Biochemist: The target is a VapC family toxin from a type II toxin-antitoxin system of Rhodoluna.

Target sequence: MARLVIDTSVLISIARQQIDIEKVVSPSDDLLLPTVVIAEFLTGIELMKSAKSKIRQIQFLTHFKALAEVLEFTESEARAFAVLEASAVRAGTPMSEFDLVIAAHATVESALLLTSDKKSRFAELPGVIARVV

Starting nanobody, numbered sequentially along the chain: QVQLVESGGGLVQPGGRLRLSCAASGFSFDIILMQWYRQSPGTERELVAAINIMFDDIDYGDSVKGRFTISRDNAKTTVYLEMNSLKPEDTATYYCSAYYKFRRYWGRGTQVTVSS

This is the structural model for those sequences.
Amino acid sequence: MARLVIDTSVLISIARQQIDIEKVVSPSDDLLLPTVVIAEFLTGIELMKSAKSKIRQIQFLTHFKALAEVLEFTESEARAFAVLEASAVRAGTPMSEFDLVIAAHATVESALLLTSDKKSRFAELPGVIARVV
Amino acid sequence: QVQLVESGGGLVQPGGRLRLSCAASGFSFDIILMQWYRQSPGTERELVAAINIMFDDIDYGDSVKGRFTISRDNAKTTVYLEMNSLKPEDTATYYCSAYYKFRRYWGRGTQVTVSS
């Protein structure tokens, strides 16, 4: 049984049927969805022109959320974020705040971070274990 | 470093065609929206075309519908604007724009001049 945090790239890839989630996640795994990932996905939906297309993607997100545990940003994540941000700053390789929030969730949950971004730098962060899918 | 670089502008006769390119670098896979805008001196920037990268949802400004086509490559790193049946009114600086991580980015623009 593993705990898996996904980033926005994975959620998009699933929505577009570019990743078969059943080949990546076993039924006994916990799928964890940060609210910042939901925020990015919803922004994309709000930018669509077609009401029919928006409804379809909202339905996808609703279904996906029923299969996942939604992660909220709390003080625990804020403390993890500060450690990760400071590490990136000292290394001279700052990362986007959004990515650091996702990484903070991964550390708090002791979870494997899944991304479909081959150029991601999540694994450079202390205590973050990432897998490209 | 997030960067947008337009190319393909130039001088063309009325009725001609051009293809603009916008190469995006420093962006991750989750760019949400890429757009083409244009601006003539003394006017506001006008939306020409948009592609929602997340969902491949496309929109066009009324003045270019049926004449212009927006597209992207498979890697989502380059967006194109095919401009057909060009008119003198299409003369403008064309800007590429990207919406990424809740911020909007602009290229430096490329000039398109439609003149006899």

Structural biologist: Every structure and outcome here is a computed prediction, with no laboratory measurement behind it.

Biochemist: Do I32L in CDR1 and N52R and D56A in CDR2 make the binder less effective? Ile32 grazes target Glu40, Gly44 and Leu47, Asn52 hydrogen-bonds to the target's Gly44 backbone, and Asp56 salt-bridges to target Arg16.

Structural biologist: Yes, it is predicted to be less effective, with no reliable pose. Arginine may be too bulky beside that backbone, but the substitutions can't be separated.

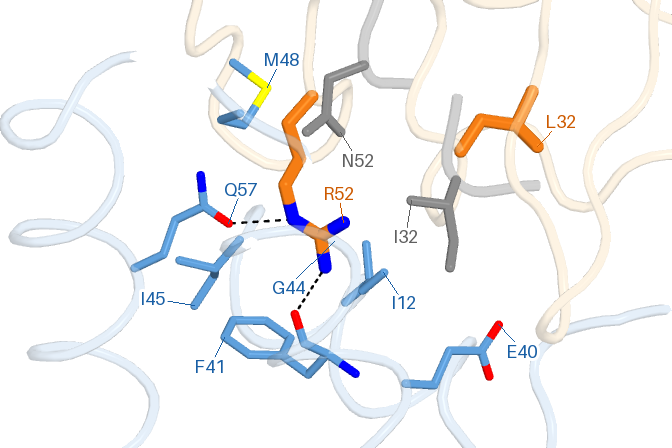
N52R and I32L near target Glu40 and Gly44, with old side chains gray, new ones orange and target residues blue. In every panel, a dashed line is a polar contact in that particular model; the text counts only contacts that most of the models share.

Biochemist: Is F29L, F55Y and D57V better or worse? Phe29 contacts target Ser9, Phe55 lies against target Phe41, Gly44, Ile45, Met48 and Gln57, and Asp57 touches target Met48 and hydrogen-bonds to the Lys49 backbone.

Structural biologist: Worse, by prediction, and its placement is uncertain. Valine can't make aspartate's hydrogen bond, which may contribute.

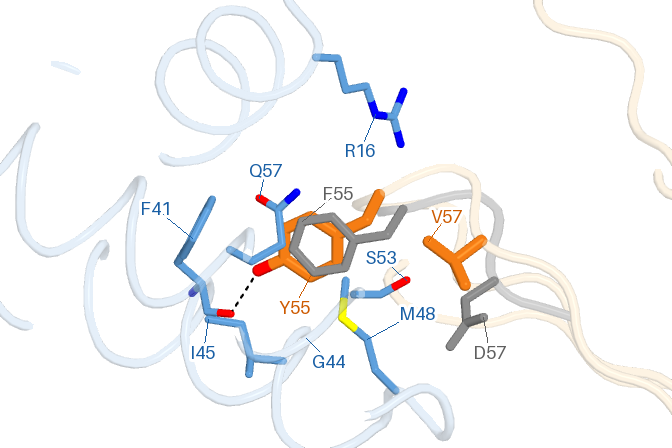
F55Y and D57V near target Phe41, Ile45 and Met48.

Biochemist: What's the verdict on F29Y, F55H and Y99D? Besides those two phenylalanines, it replaces CDR3's Tyr99, which rests on target Thr43 and Leu47.

Structural biologist: Unfavorable: much weaker predicted binding, and no dependable pose. Histidine and aspartate probably suit these largely nonpolar surfaces poorly.

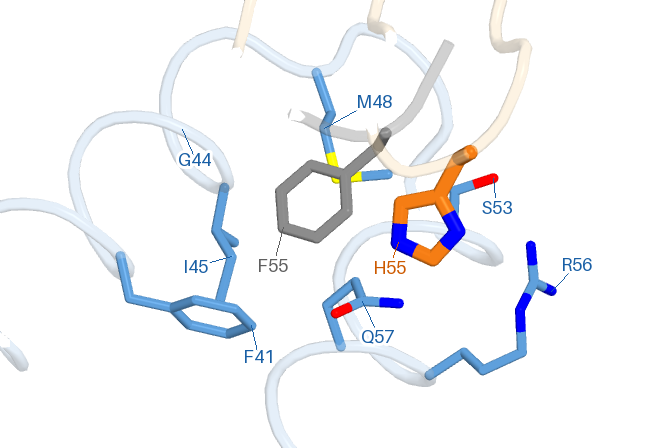
F55H near target Phe41, Ile45 and Met48.

Biochemist: Should D56R, D57E and F102M be avoided? Asp56 pairs with target Arg16, Asp57 holds the target's Lys49 backbone, and CDR3's Phe102 contacts target Ala39, Glu40 and Phe98.

Structural biologist: No, predicted binding improves, making this the running best. Glu57 adds packing with target Lys49 and a hydrogen bond to the Ser50 backbone, so its reach may help. Met102 keeps target Phe98, and binder Ser28 gains a hydrogen bond to target Asp117. Surprisingly, the gain comes with binder Arg56 near the like-charged target Arg16.

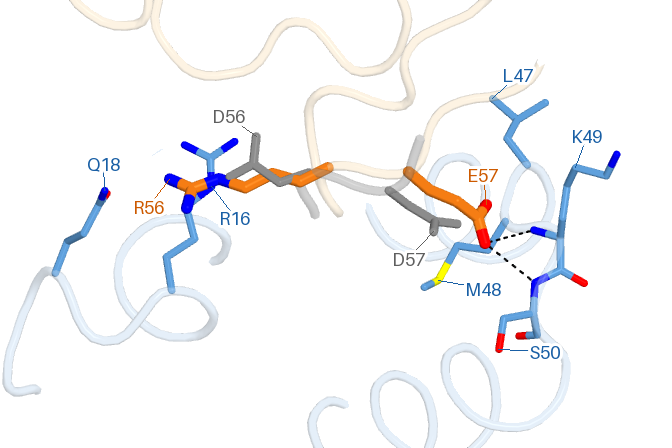
D57E and D56R near target Arg16, Lys49 and Ser50.

Biochemist: Do D30N, N52H and F55L make it less effective? CDR1's Asp30 sits near the like charge of target Glu40, Asn52 bonds to target Gly44, and Phe55 covers the target's Phe41 patch.

Structural biologist: Yes, the model finds it less effective, and the pose shifts. Asn30 grazes target Asp117, His52 trades the hydrogen bond for packing, and Leu55 moves toward target Ile12 and Arg16. Leaving the hydrophobic patch is a plausible cost.

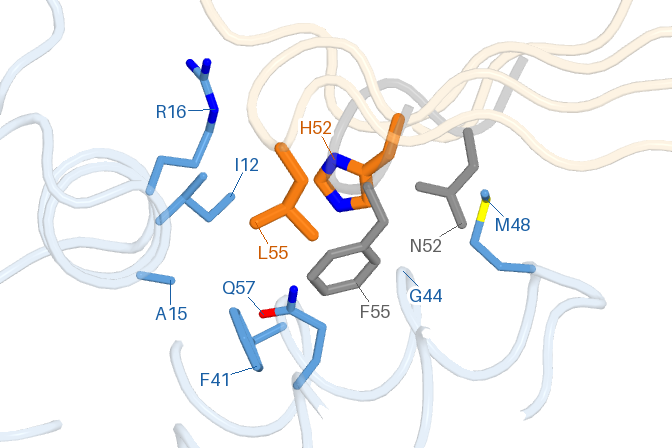
F55L and N52H near target Ile12, Arg16, Phe41 and Gly44.

Biochemist: Tell me how S28G and F29A, both in CDR1, compare with the running best. Ser28 hydrogen-bonds to target Asp117, and Phe29 leans on target Ser9 and Ser13.

Structural biologist: Better in the prediction, so both carry forward. The new residues only brush the target, while binder Lys101 gains contact with target Ser96. Smaller side chains may let the binder settle, though the contacts don't establish that.

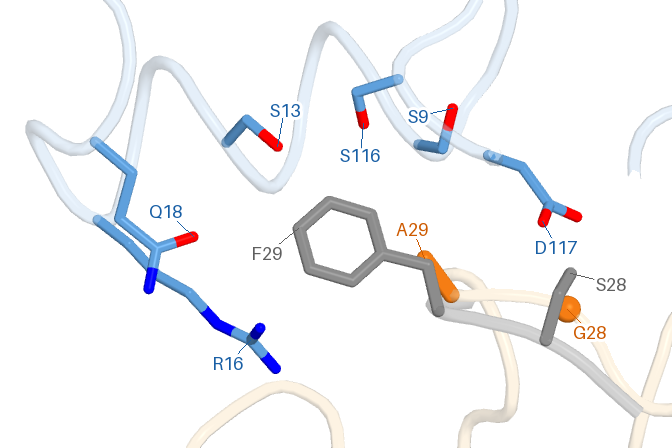
F29A and S28G near target Ser9, Ser13 and Asp117.

Biochemist: What's the verdict on K101D and M102K in CDR3? Lys101 touches target Ser96 and salt-bridges to Asp99, while Met102 contacts target Glu40 and Phe98.

Structural biologist: Unfavorable: computed binding is far weaker. Lys102 gains a salt bridge to target Glu40, but Asp101 loses the one to Asp99, and binder Arg103 loses its own to target Glu97. This acidic loop probably disfavors another negative charge.

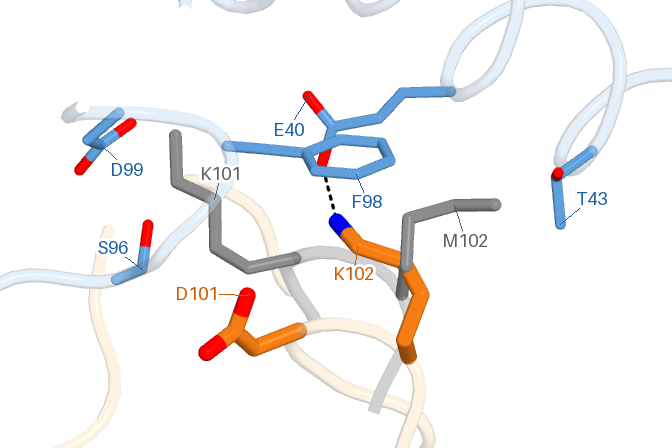
K101D and M102K near target Glu40, Phe98 and Asp99.

Biochemist: Should F55Y alone be avoided? Phe55 still sits against the target's helix from Phe41 to Ile45, plus Met48 and Gln57.

Structural biologist: Yes, predicted binding drops. Tyr55 keeps those contacts and hydrogen-bonds to the target's Phe41 backbone, but binder Met54 loses target Phe41 and Gly44. Accommodating the hydroxyl seems to cost more than the bond returns.

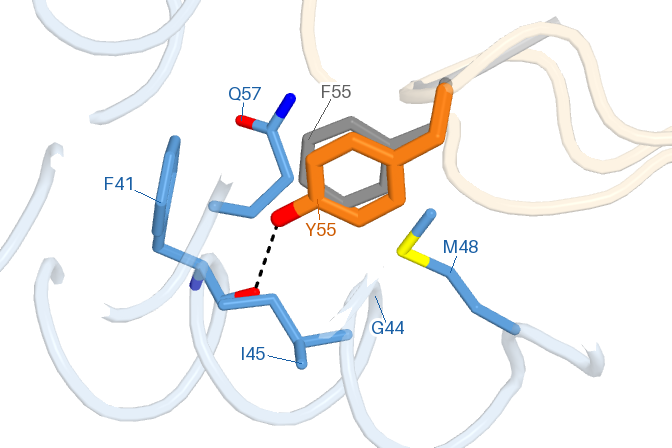
F55Y near target Phe41, Gly44, Ile45 and Met48.

Biochemist: Do L33M, K101Y and R103N make it less effective? CDR1's Leu33 touches target Leu47, while Lys101 and Arg103 pair with target Asp99 and Glu97.

Structural biologist: Yes, far less effective by prediction, with no trustworthy pose. Removing both positive charges facing the acidic loop is a likely cause.

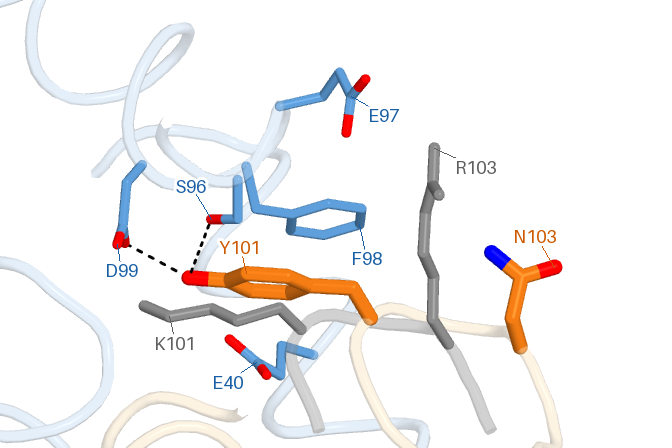
K101Y and R103N near target Glu97 and Asp99.

Biochemist: Is G28R with M54L better or worse? Gly28 skims target Asp117, and CDR2's Met54 nestles against target Ile12, Phe41 and Gly44.

Structural biologist: Much worse, the model says, and it can't place the binder reliably. Branched leucine may fit less well than flexible methionine, or arginine may crowd CDR1.

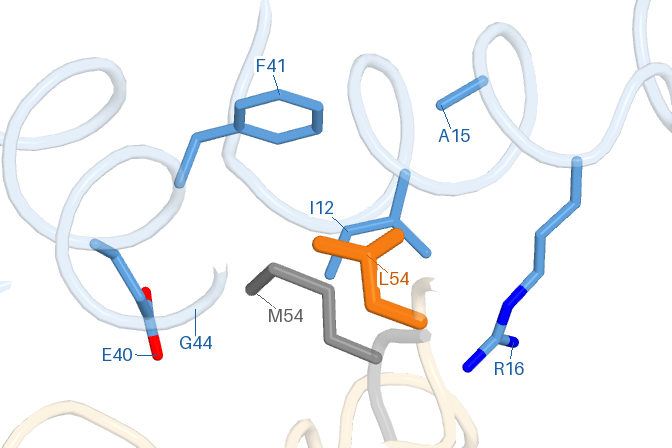
M54L near target Ile12, Phe41 and Gly44.

Biochemist: What's the verdict on E57Q? Glu57 contacts target Met48 and Lys49 and hydrogen-bonds to the Lys49 and Ser50 backbone.

Structural biologist: Unfavorable: weaker predicted binding. Binder Gln57 keeps target Met48 but swaps the backbone bonds for one to Ser53. A charged carboxylate probably grips those backbone NH groups better than an amide does.

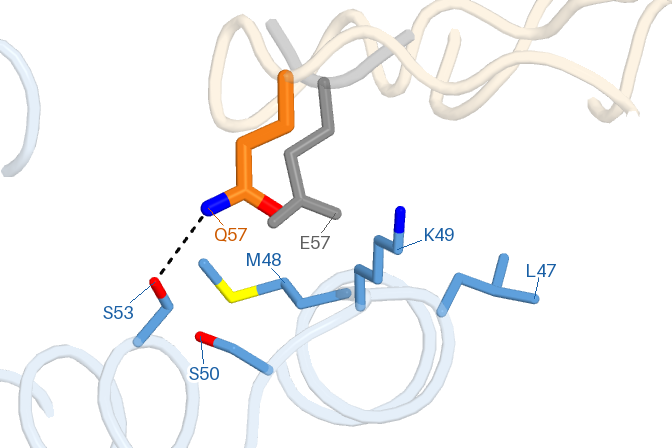
E57Q near target Met48, Lys49, Ser50 and Ser53.

Biochemist: Should M102F be avoided? Met102 lies against target Glu40 and Phe98.

Structural biologist: No, it boosts predicted binding and becomes the running best. The restored Phe102 touches the same residues, perhaps fitting target Phe98 better with its ring. That suggests the earlier gain alongside F102M came from D56R, D57E or both.

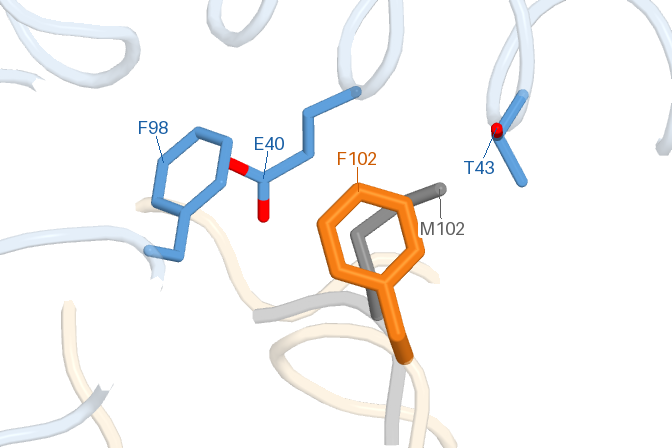
M102F near target Glu40, Thr43 and Phe98.

Biochemist: Do D30E and D59P make it less effective? Asp30 touches target Thr8 and Glu40, and CDR2's Asp59 salt-bridges to target Lys49.

Structural biologist: Yes, a large predicted loss. Glu30 approaches the like charges of target Asp7 and Asp117, while Pro59 touches Lys49 without a salt bridge. Either could hurt, and proline may also strain the backbone.

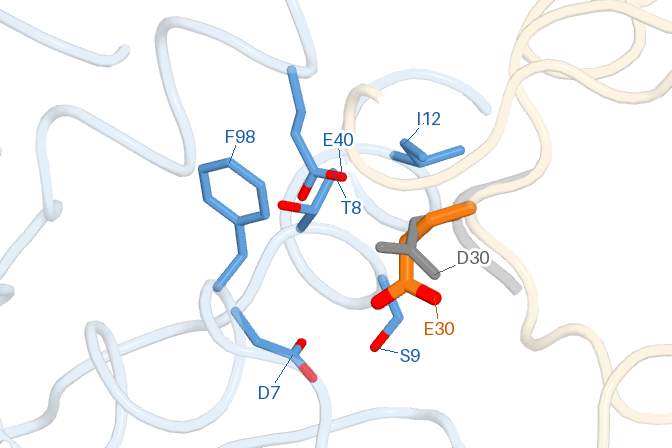
D30E near target Asp7, Thr8, Ser9 and Glu40.

Biochemist: Tell me how F55R and D59G compare. Phe55 occupies the target's hydrophobic patch, and Asp59 pairs with target Lys49.

Structural biologist: Far worse as modelled, with no credible pose. Putting a charge at that patch while removing a salt bridge could explain it.

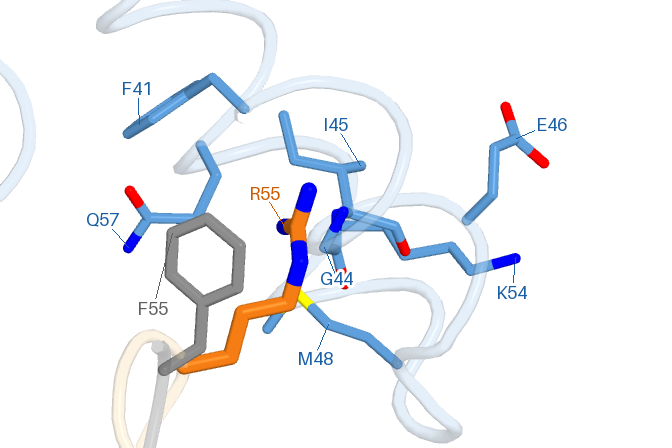
F55R, overlaid on the earlier design's pose, near target Phe41, Ile45 and Met48.

Biochemist: What's the verdict on Y99N? Tyr99 now only grazes target Thr43 and Leu47.

Structural biologist: Unfavorable: binding is predicted to weaken. Asn99 makes no consistent target contact. The ring may offer useful cover or support CDR3, though such light contacts explain little.

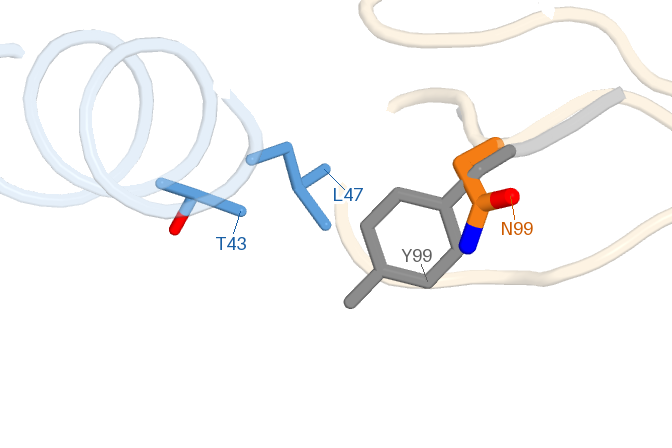
Y99N near target Thr43 and Leu47.

Biochemist: Should D30I, I53E and F55Q be avoided? Asp30 contacts target Thr8 and Glu40, the backbone of CDR2's Ile53 hydrogen-bonds to target Arg16, and Phe55 fills the hydrophobic patch.

Structural biologist: Yes, predicted binding falls sharply. In a shifted pose, Ile30 meets target Ser9 and Ile12, and Glu53 salt-bridges to Arg16. But Gln55 leaves the patch and Glu57 loses its bond to the target's Lys49 backbone, probably outweighing those gains.

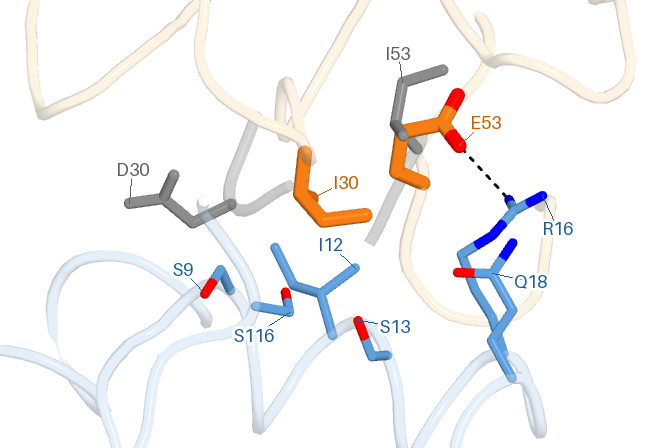
D30I and I53E near target Ser9, Ile12 and Arg16, with the old binder overlaid on the new pose.

Biochemist: Which design comes out best overall?

Structural biologist: The one carrying S28G, F29A, D56R and D57E, with Phe102 restored. It is predicted to bind far better than the start, with moderate confidence in the interface.

Its sequence: QVQLVESGGGLVQPGGRLRLSCAASGFGADIILMQWYRQSPGTERELVAAINIMFREIDYGDSVKGRFTISRDNAKTTVYLEMNSLKPEDTATYYCSAYYKFRRYWGRGTQVTVSS

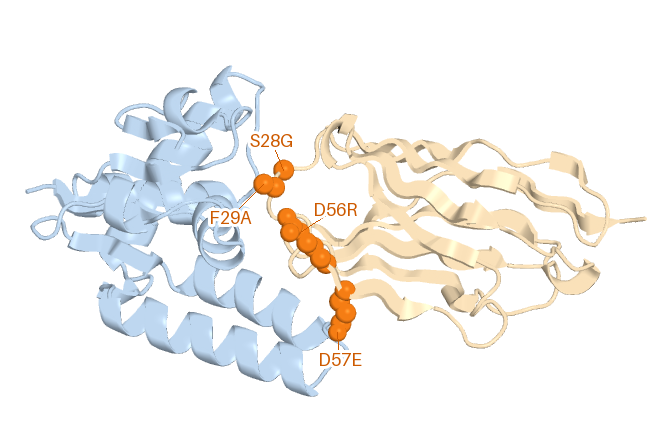
The whole final complex, with the target pale blue, the binder pale orange and side chains that differ from the start as orange spheres.

Biochemist: What does this target want from a binder?

Structural biologist: The predictions favor a hydrophobic center in CDR2: Phe55 against target Phe41, Gly44, Ile45 and Met48, with Met54 beside it on Ile12 and Phe41. Around it, binder Asn52 bonds to the target's Gly44 backbone, and the backbone at 53 and 54 bonds to target Arg16. Acidic Glu57 and Asp59 engage the target's Lys49 loop. In CDR3, they favor positive Lys101 facing target Asp99, and aromatic rings at 99 and 102. Small residues at 28 and 29 do well as a pair.

They disfavor replacing Phe55, even with tyrosine, and neutralizing Glu57. Mutants that remove the charge at 59 or 101 also fare badly, though always with other substitutions present. Finally, a new hydrogen bond or salt bridge is no guarantee of better predicted binding when existing contacts are lost with it.